Substitutions at the interface of a nanobody with a SET domain protein

The target is a SET domain-containing protein from the Microgenomates group: MYLPIKIGLSPTLKIRGIIAVEDICKDQIIERCPILLIEVKQESLIKDTPLNNYIFEWNKEYIAIVLGYGSLYNHSYRPNARYAHNYQDKLTIFRAIKDIKKGEEIFVNYNYVPTSKAKLDLEISSLDKTYNTKRLGKVR

The starting binder is a nanobody (VHH): QVQLVESGGGLVQVGGSLRLSCVVSGSNFRHLLVGWYRQAPGKRREMVADIYPKGQTDYAGSVKGRFTISRDNAKKTSYLQMNNVKPEDTGVYYCRLESADDYWGQGTQVTVSS

Predicted structure:
């Protein structure tokens, strides 16, 4: 599968981010990411590992690790992309909501709904220093 | 085979209301995101509203407060309630089903007249 993205340095955040390697049209699917489900009752087992900074909510019973590049997008309250869970096929799908030019970083809103203004407590954790990333926190 | 059929389009006066329907077959509808898009002549197709499997919604700024997207999982149907319509709401309205593949309906025409 060919993807129109790469890992690079976020120009605005100065950490690892997802960068467009070609123009991406508004409404184009960027990536369909497979997921790894983890039972909510086992979340405490990963709390002190780097995985804790890359989890998504899935439903009442599960959290997810979104594979491919899906756990590496940075947050913006003014995103150019969004994600949605496909519970039928167990995918998380990333789609452009604006035209994205080659070289631009791709952002999603960690509150799930792109227009949400709910406050997030985002910090760079010591476990993420190897990747030069801000704290990603739980993605809703 | 997944099919999406829009209906409810037509002529509506400025300030009026219209309800569009999208009936979906051939999928597990309740687990999938449904979107409504529109296309005016000579313009690109634009997002109008999304409704997520768990019921969260998101709207284009131009329709927020006037349009309401909903879904009825038992009937495998999404609705777009269009209130206080404006001339710029004229266009072909499409529903989209976001699955492992991306599916679109054939569209229904909405024409806003003064």
């Amino acid at each position: 599968m060919y993807l129109p993205i790469k890992i690079g340095l976020s120009p605005t955040l100065k950490i690892r981010g997802i960068i467009a390697v070609e123009d991406i049209c508004k409404d184009q699917i960027i990536e369909r990411c497979p997921i790894l489900l983890i039972e909510v009752k086992q979340e405490s087992l990963i709390k002190d590992t780097p995985l804790n900074n890359y989890i998504f909510e899935w439903n009442k019973e599960y959290i997810a690790i979104v594979l491919g590049y899906g756990s590496l997008y940075n947050h913006s309250y003014r995103p150019n992309a969004r994600y949605a869970h496909n519970y039928q096929d167990k995918l998380t799908i990333f789609r452009a909501i604006k035209d994205i030019k080659k070289g631009e970083e791709i952002f999603v809103n960690y509150n799930y709904v792109p227009t949400s203004k709910a406050k997030l407590d985002l910090e760079i954790s010591s476990l993420d220093k190897t990747y030069n990333t801000k704290r990603l926190g739980k993605v809703r | 085979q997944v099919q999406l059929v829009e209906s409810g389009g037509g002529l509506v006066q400025v300030g009026g209301s219209l309800r569009l329907s999208c009936v979906v077959s051939g999928s597990n509808f309740r687990h999938l995101l449904v979107g409504w898009y529109r296309q005016a002549p000579g313009k690109r197709r634009e997002m109008v509203a999304d409704i997520y499997p768990k019921g969260q919604t998101d709207y284009a700024g131009s329709v927020k407060g006037r349009f309401t997207i909903s879904r009825d999982n038992a009937k495998k149907t999404s609705y777009l309630q269009m209130n206080n319509v404006k001339p710029e709401d004229t266009g072909v309205y499409y529903c989209r089903l976001e699955s492992a593949d991306d599916y679109w309906g054939q569209g229904t025409q909405v024409t806003v007249s003064s």

Residues are numbered sequentially along each chain, not by an antibody scheme. All structures and binding effects here are computed, not measured, and may be mistaken.

The site spans target strands bearing R32, R82, A84, N86, I93 and R95, and loops that include Y87–D89 and Y112–T115. Initially, the binder's CDR1 meets target Y87 and Q88, while CDR2 reaches from Y87 to Y112–T115. Binder D50, E98 and D102 form salt bridges to the basic patch of target R82 and R95. Each design is compared with the template, the best sequence up to that point.

After N28→L/D58→N, the binder likely binds much more loosely. In the template, binder N28 in CDR1 touches target Q88 and makes a backbone hydrogen bond to it, while D58 in CDR2 lies against target V113–T115 and hydrogen bonds to T115. Leucine removes a polar amide and asparagine a charge, but the variant cannot be placed reliably, so the cause is unresolved. Neither substitution is kept.

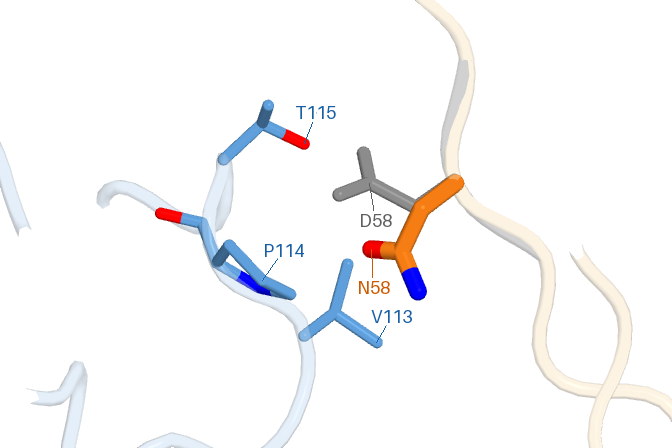
D58→N overlaid on the template's pose near target V113, P114 and T115, with the old side chain gray, the new one orange and target residues blue. Dashes in these pictures mark polar contacts in a single prediction; the description keeps to bonds found in a majority of the models.

With E98→G/S99→K introduced in CDR3, predicted affinity falls sharply. Binder E98 forms salt bridges with target R82 and R95 and rests against I93; S99 only grazes target N86, D89 and I93. No dependable complex emerges. Removing a carboxylate and adding a positive charge near arginines plausibly both hurt, and the template stands.

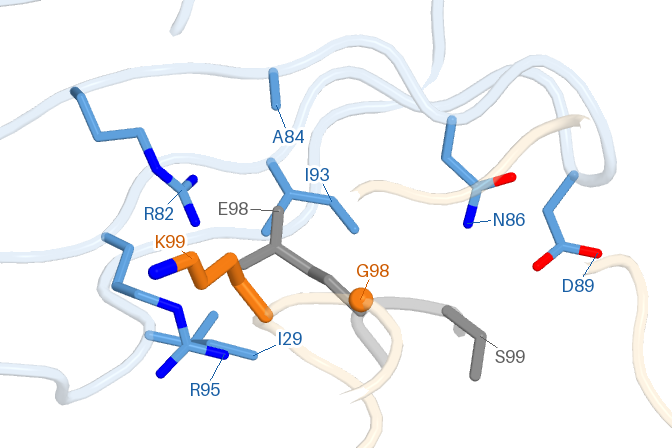
E98→G/S99→K overlaid on the template's pose near target R82, N86, D89, I93 and R95.

The L32→N/D102→E variant's predicted affinity increases greatly. In CDR3, binder E102 keeps aspartate's salt bridge to target R95 and, being a methylene longer, also reaches I29. In CDR1, L32 lay against target Q88, whereas N32 only brushes N86 and Q88. Elsewhere, binder L33 gains contact with target A84, and S99 a backbone hydrogen bond to target R32. The pair may seat both loops better, though their contributions cannot be separated. This design becomes the template.

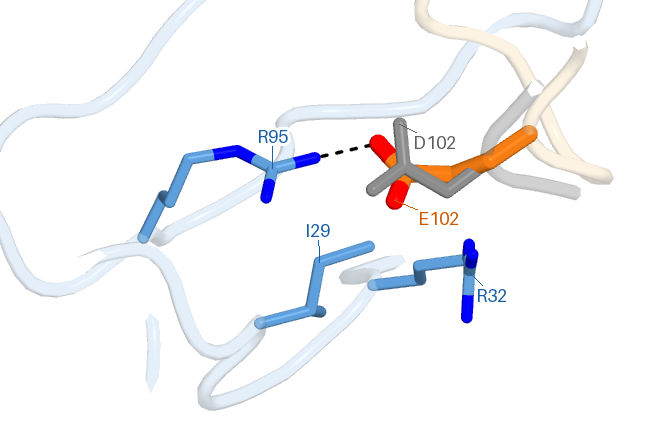
D102→E with target I29, R32 and R95.

G55→M/E98→L is predicted to make the binder bind far worse. Binder G55 in CDR2 has no consistent target contact, while E98 now adds a backbone hydrogen bond with target N86 to its salt bridges. The variant's placement is uncertain. Leucine cannot pair with target R82 or R95, and replacing glycine may also strain CDR2. Both substitutions are dropped.

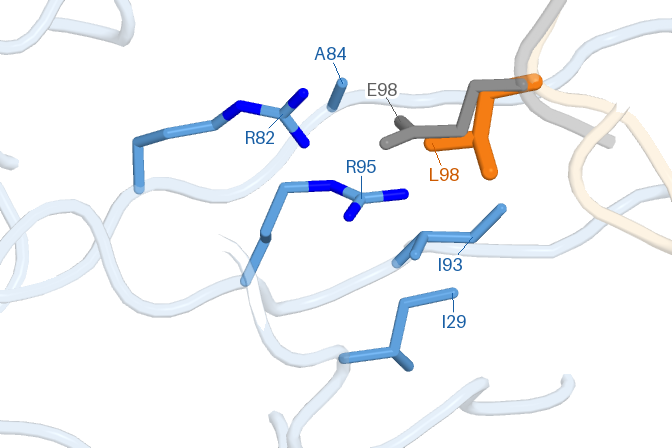
E98→L overlaid on the template's pose near target R82, I93 and R95.

The Y52→F/A100→P variant shows greatly reduced binding in the prediction. Binder F52 in CDR2 retains tyrosine's contacts with target A84 and Y112. In CDR3, P100 keeps alanine's backbone hydrogen bond to target R32 and gains contact with L91, but loses the bond to D89. Backbone bonds from binder E98 to target N86 and from S99 to target R32 also disappear. Proline lacks an amide hydrogen and restricts the backbone, so it may distort the loop, although the missing tyrosine hydroxyl could contribute. The template is unchanged.

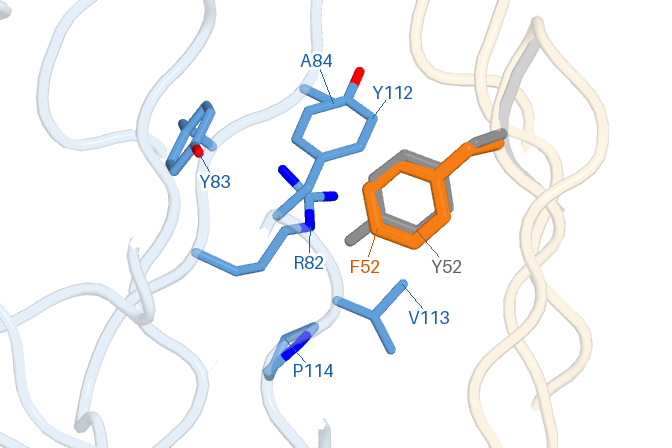
Y52→F with target R82, A84, Y112 and V113.

After H31→N/L33→R in CDR1, the binder likely binds far more weakly. Binder H31 lies against target Y87 and Q88, with a main-chain hydrogen bond to Y87, and L33 touches target A84. The variant has no trustworthy docking position. Asparagine offers less surface to the tyrosine ring, and arginine may be repelled by nearby target R82 and R95. Neither is retained.

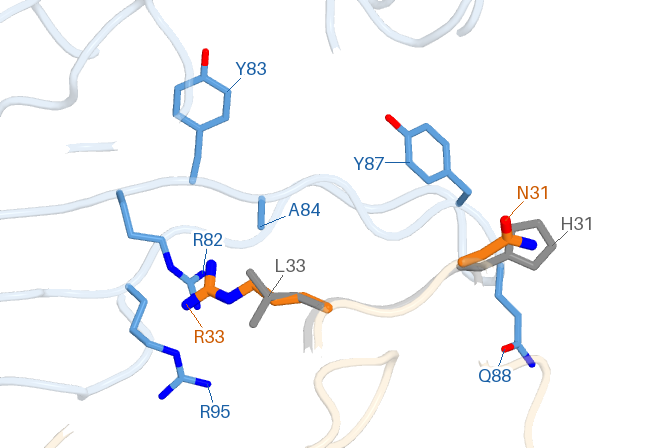
H31→N/L33→R overlaid on the template's pose near target R82, A84, Y87, Q88 and R95.

With K54→Q/D58→K introduced in CDR2, computed affinity drops steeply. Binder K54 rests against target Y87, and D58 touches target V113 and hydrogen bonds to T115. The modelled complex becomes unreliable. Glutamine may suit the aromatic ring less than lysine's long, cationic side chain, or lysine may fit poorly beside T115. The template stays.

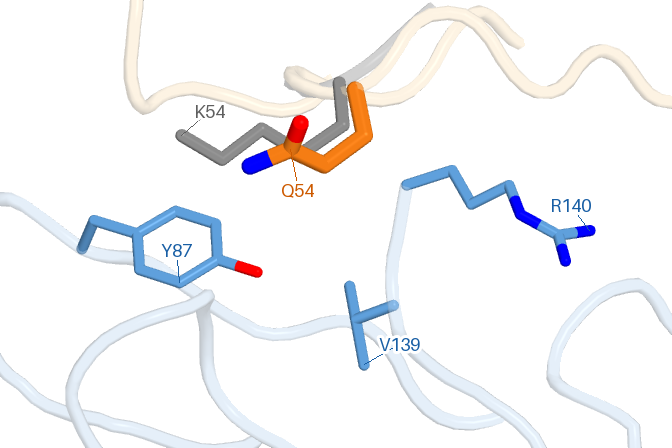
K54→Q overlaid on the template's pose near target Y87, V139 and R140.

The L33→I/R96→K variant's predicted affinity decreases markedly. Binder L33 contacts target A84, and R96 in CDR3 sits close to the like-charged target R82 and R95. Both substitutions are conservative, yet the binder no longer docks convincingly. The contacts do not explain this, though side-chain shape may matter. The pair is discarded.

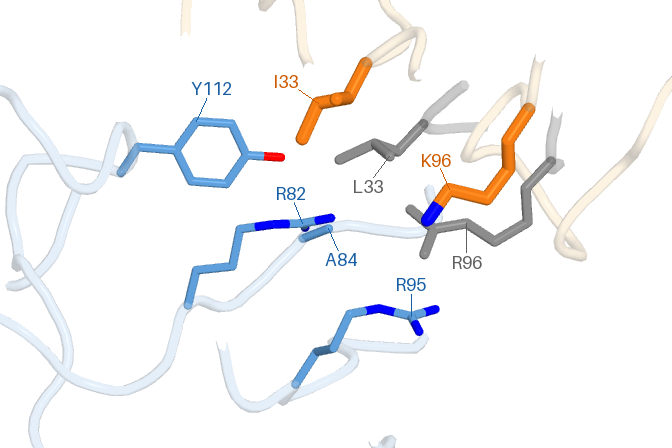
L33→I/R96→K with target R82, A84, R95 and Y112.

P53→R/A100→Y is expected to weaken binding greatly. Binder P53 in CDR2 sits against target Y87, while A100 touches target D89 and makes backbone hydrogen bonds to R32 and D89. No reliable arrangement is found. Losing proline may loosen CDR2, and tyrosine may be too large where the main chain approaches the target so closely. Neither is carried forward.

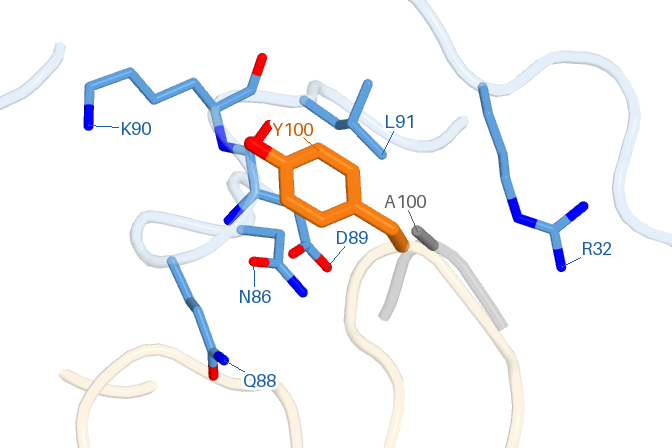
A100→Y overlaid on the template's pose near target R32, D89 and L91.

The E98→Y/D101→Y variant shows much poorer predicted binding. Binder E98 pairs with target R82 and R95, whereas D101 only skims target R32. The variant's position on the target is unresolved. Exchanging CDR3 carboxylates for bulky rings probably sacrifices charge complementarity with this arginine-rich surface. The template is retained.

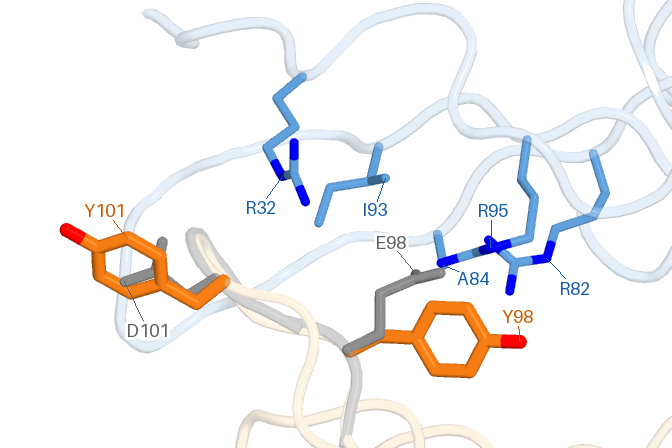
E98→Y/D101→Y overlaid on the template's pose near target R32, R82, I93 and R95.

After N28→Q/L33→Y, the binder likely binds much less tightly. Binder N28 makes only glancing contact with target Q88 in this template, and L33 meets target A84. The variant cannot be docked with certainty. Position 33 has now fared poorly with arginine, isoleucine and tyrosine, suggesting a preference for leucine's shape, although each came with another substitution. Both changes are set aside.

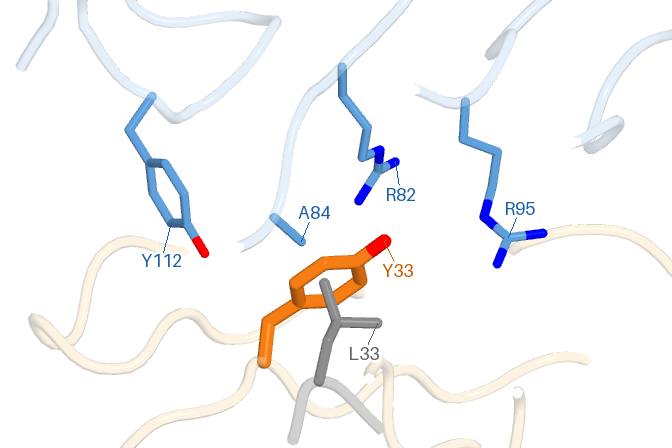
L33→Y with target R82, A84, R95 and Y112.

With Y52→T/E98→D introduced, modelled affinity falls substantially. Binder Y52 lies against target A84 and Y112, and E98 bridges target R82 and R95. No well-defined complex results. Aspartate preserves the charge but may be too short to span the arginines, while threonine gives up the aromatic surface. Either could account for the loss, and neither is kept.

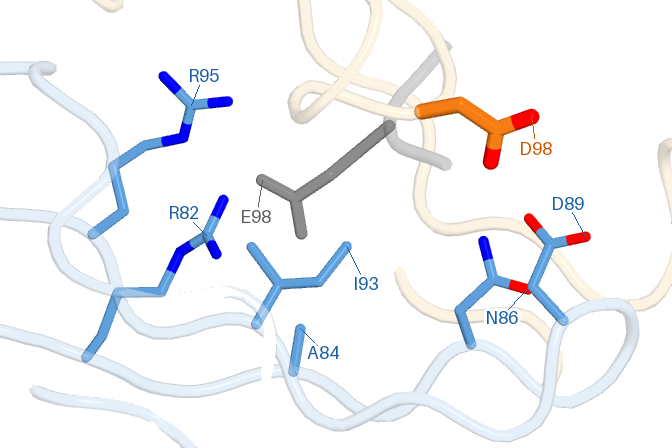
E98→D overlaid on the template's pose near target R82, N86, I93 and R95.

The H31→L/Q56→E variant's predicted affinity increases. Binder L31 preserves histidine's contacts with target Y87 and Q88, including the main-chain hydrogen bond, and E56 in CDR2 lies against target Y112 and V113 as glutamine did. The visible changes are nearby: binder N32 now hydrogen bonds to target N86 and Q88 and rests against Q88, while L33 leaves target A84. Leucine may settle CDR1 against the tyrosine ring, but its effect is not isolated from that of E56. This design becomes the template.

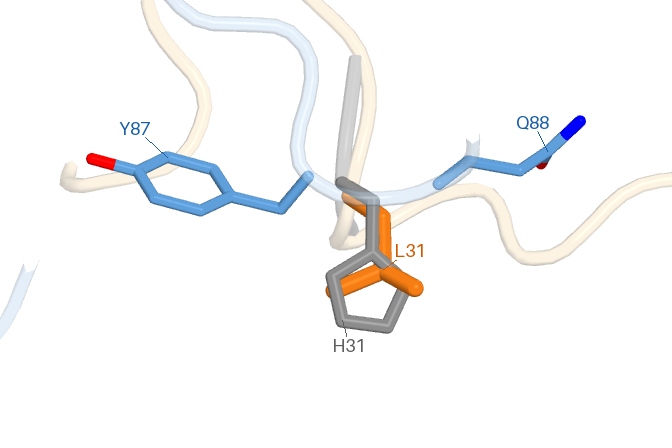
H31→L with target Y87 and Q88.

D58→Y/S99→G is predicted to make the binder bind better. Binder Y58 gives up aspartate's hydrogen bond to target T115 and its contact with V113, and instead lies across I97, P114 and T115. Since asparagine and lysine appeared in weaker designs, a broad ring may be what suits this largely nonpolar patch. Binder G99 keeps serine's backbone hydrogen bond to target R32 and may let CDR3 fit more easily, while N32 loses its close packing with target Q88. Both substitutions enter the template.

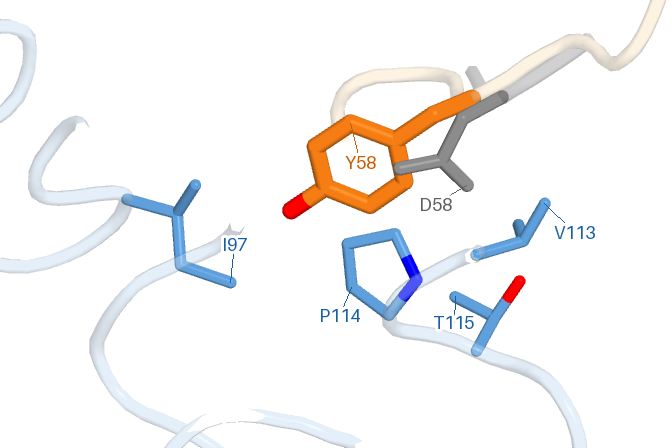
D58→Y with target I97, V113, P114 and T115.

The R96→E/A100→N variant shows reduced binding in the prediction. Binder E96 replaces a like-charge approach with a salt bridge to target R95, but N100, while still bonded to target D89, loses the backbone hydrogen bond to R32. Binder L33, Y37 and Y52 gain contacts with target A84, R95 and V113, respectively. However, binder L31 loses its main-chain bond to target Y87 and its contact with Q88, and N32 its bond to N86. The added salt bridge apparently does not offset these losses, and the template stands.

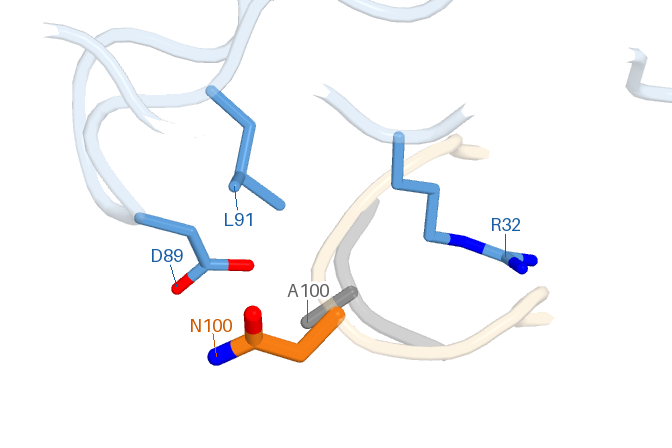
A100→N with target R32, D89 and L91.

After Y52→F/G99→L, the binder likely binds far more loosely. Binder F52 still touches target Y112 but no longer A84. L99 loses glycine's backbone hydrogen bond to target R32 and makes only marginal contacts. Hydrogen bonds from binder L31 to target Y87 and from N32 to N86 vanish, as does the contact of K54 with Y87. A bulky residue at 99 may displace the loops, consistent with the earlier lysine, but both designs containing F52 also fare poorly. Neither substitution is adopted.

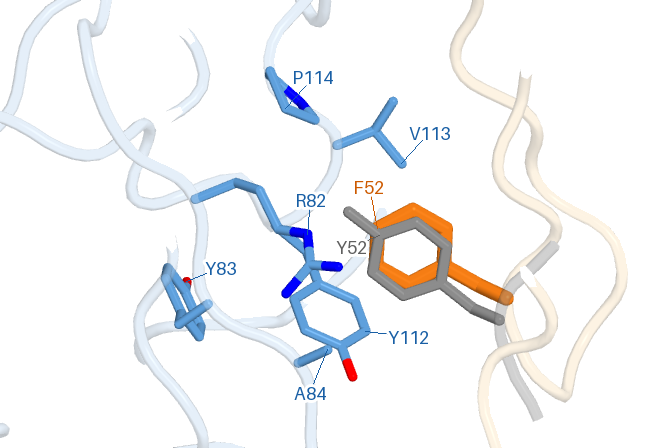
Y52→F with target R82, A84, Y112 and V113.

The best design carries H31→L/L32→N/Q56→E/D58→Y/S99→G/D102→E and is predicted, with a confidently modelled interface, to bind far better than the start: QVQLVESGGGLVQVGGSLRLSCVVSGSNFRLNLVGWYRQAPGKRREMVADIYPKGETYYAGSVKGRFTISRDNAKKTSYLQMNNVKPEDTGVYYCRLEGADEYWGQGTQVTVSS

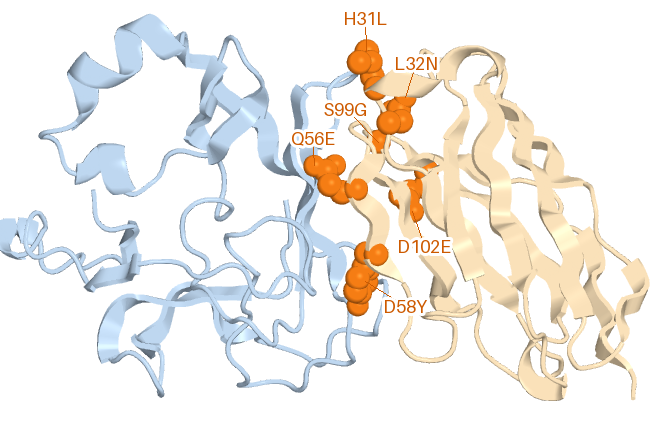
The final complex, with the target pale blue, the binder pale orange and side chains that differ from the start as orange spheres.

Because substitutions came in pairs, preferences at single positions remain inferences. The predictions favor acidic binder residues facing target R82 and R95: D50, E102 and especially E98, which no design replaces without a large predicted loss. They also favor small residues at binder 99 and 100, glycine and alanine, whose backbone bonds to target R32 and, at 100, D89. Around target N86–Q88, they favor nonpolar L31, hydrogen-bonding N32, and retention of P53 and K54 against Y87. Along target Y112–T115, they favor tyrosines at binder 52 and 58, with E56 alongside.

The predictions disfavor neutralizing or shortening binder E98, adding bulk at 99, and placing proline or larger residues at 100. Binder N28, L33 and R96 appear best left alone, even though R96 sits near like charges. A new salt bridge does not seem worth the loss of the hydrogen bonds that hold CDR1 and CDR3 to the target.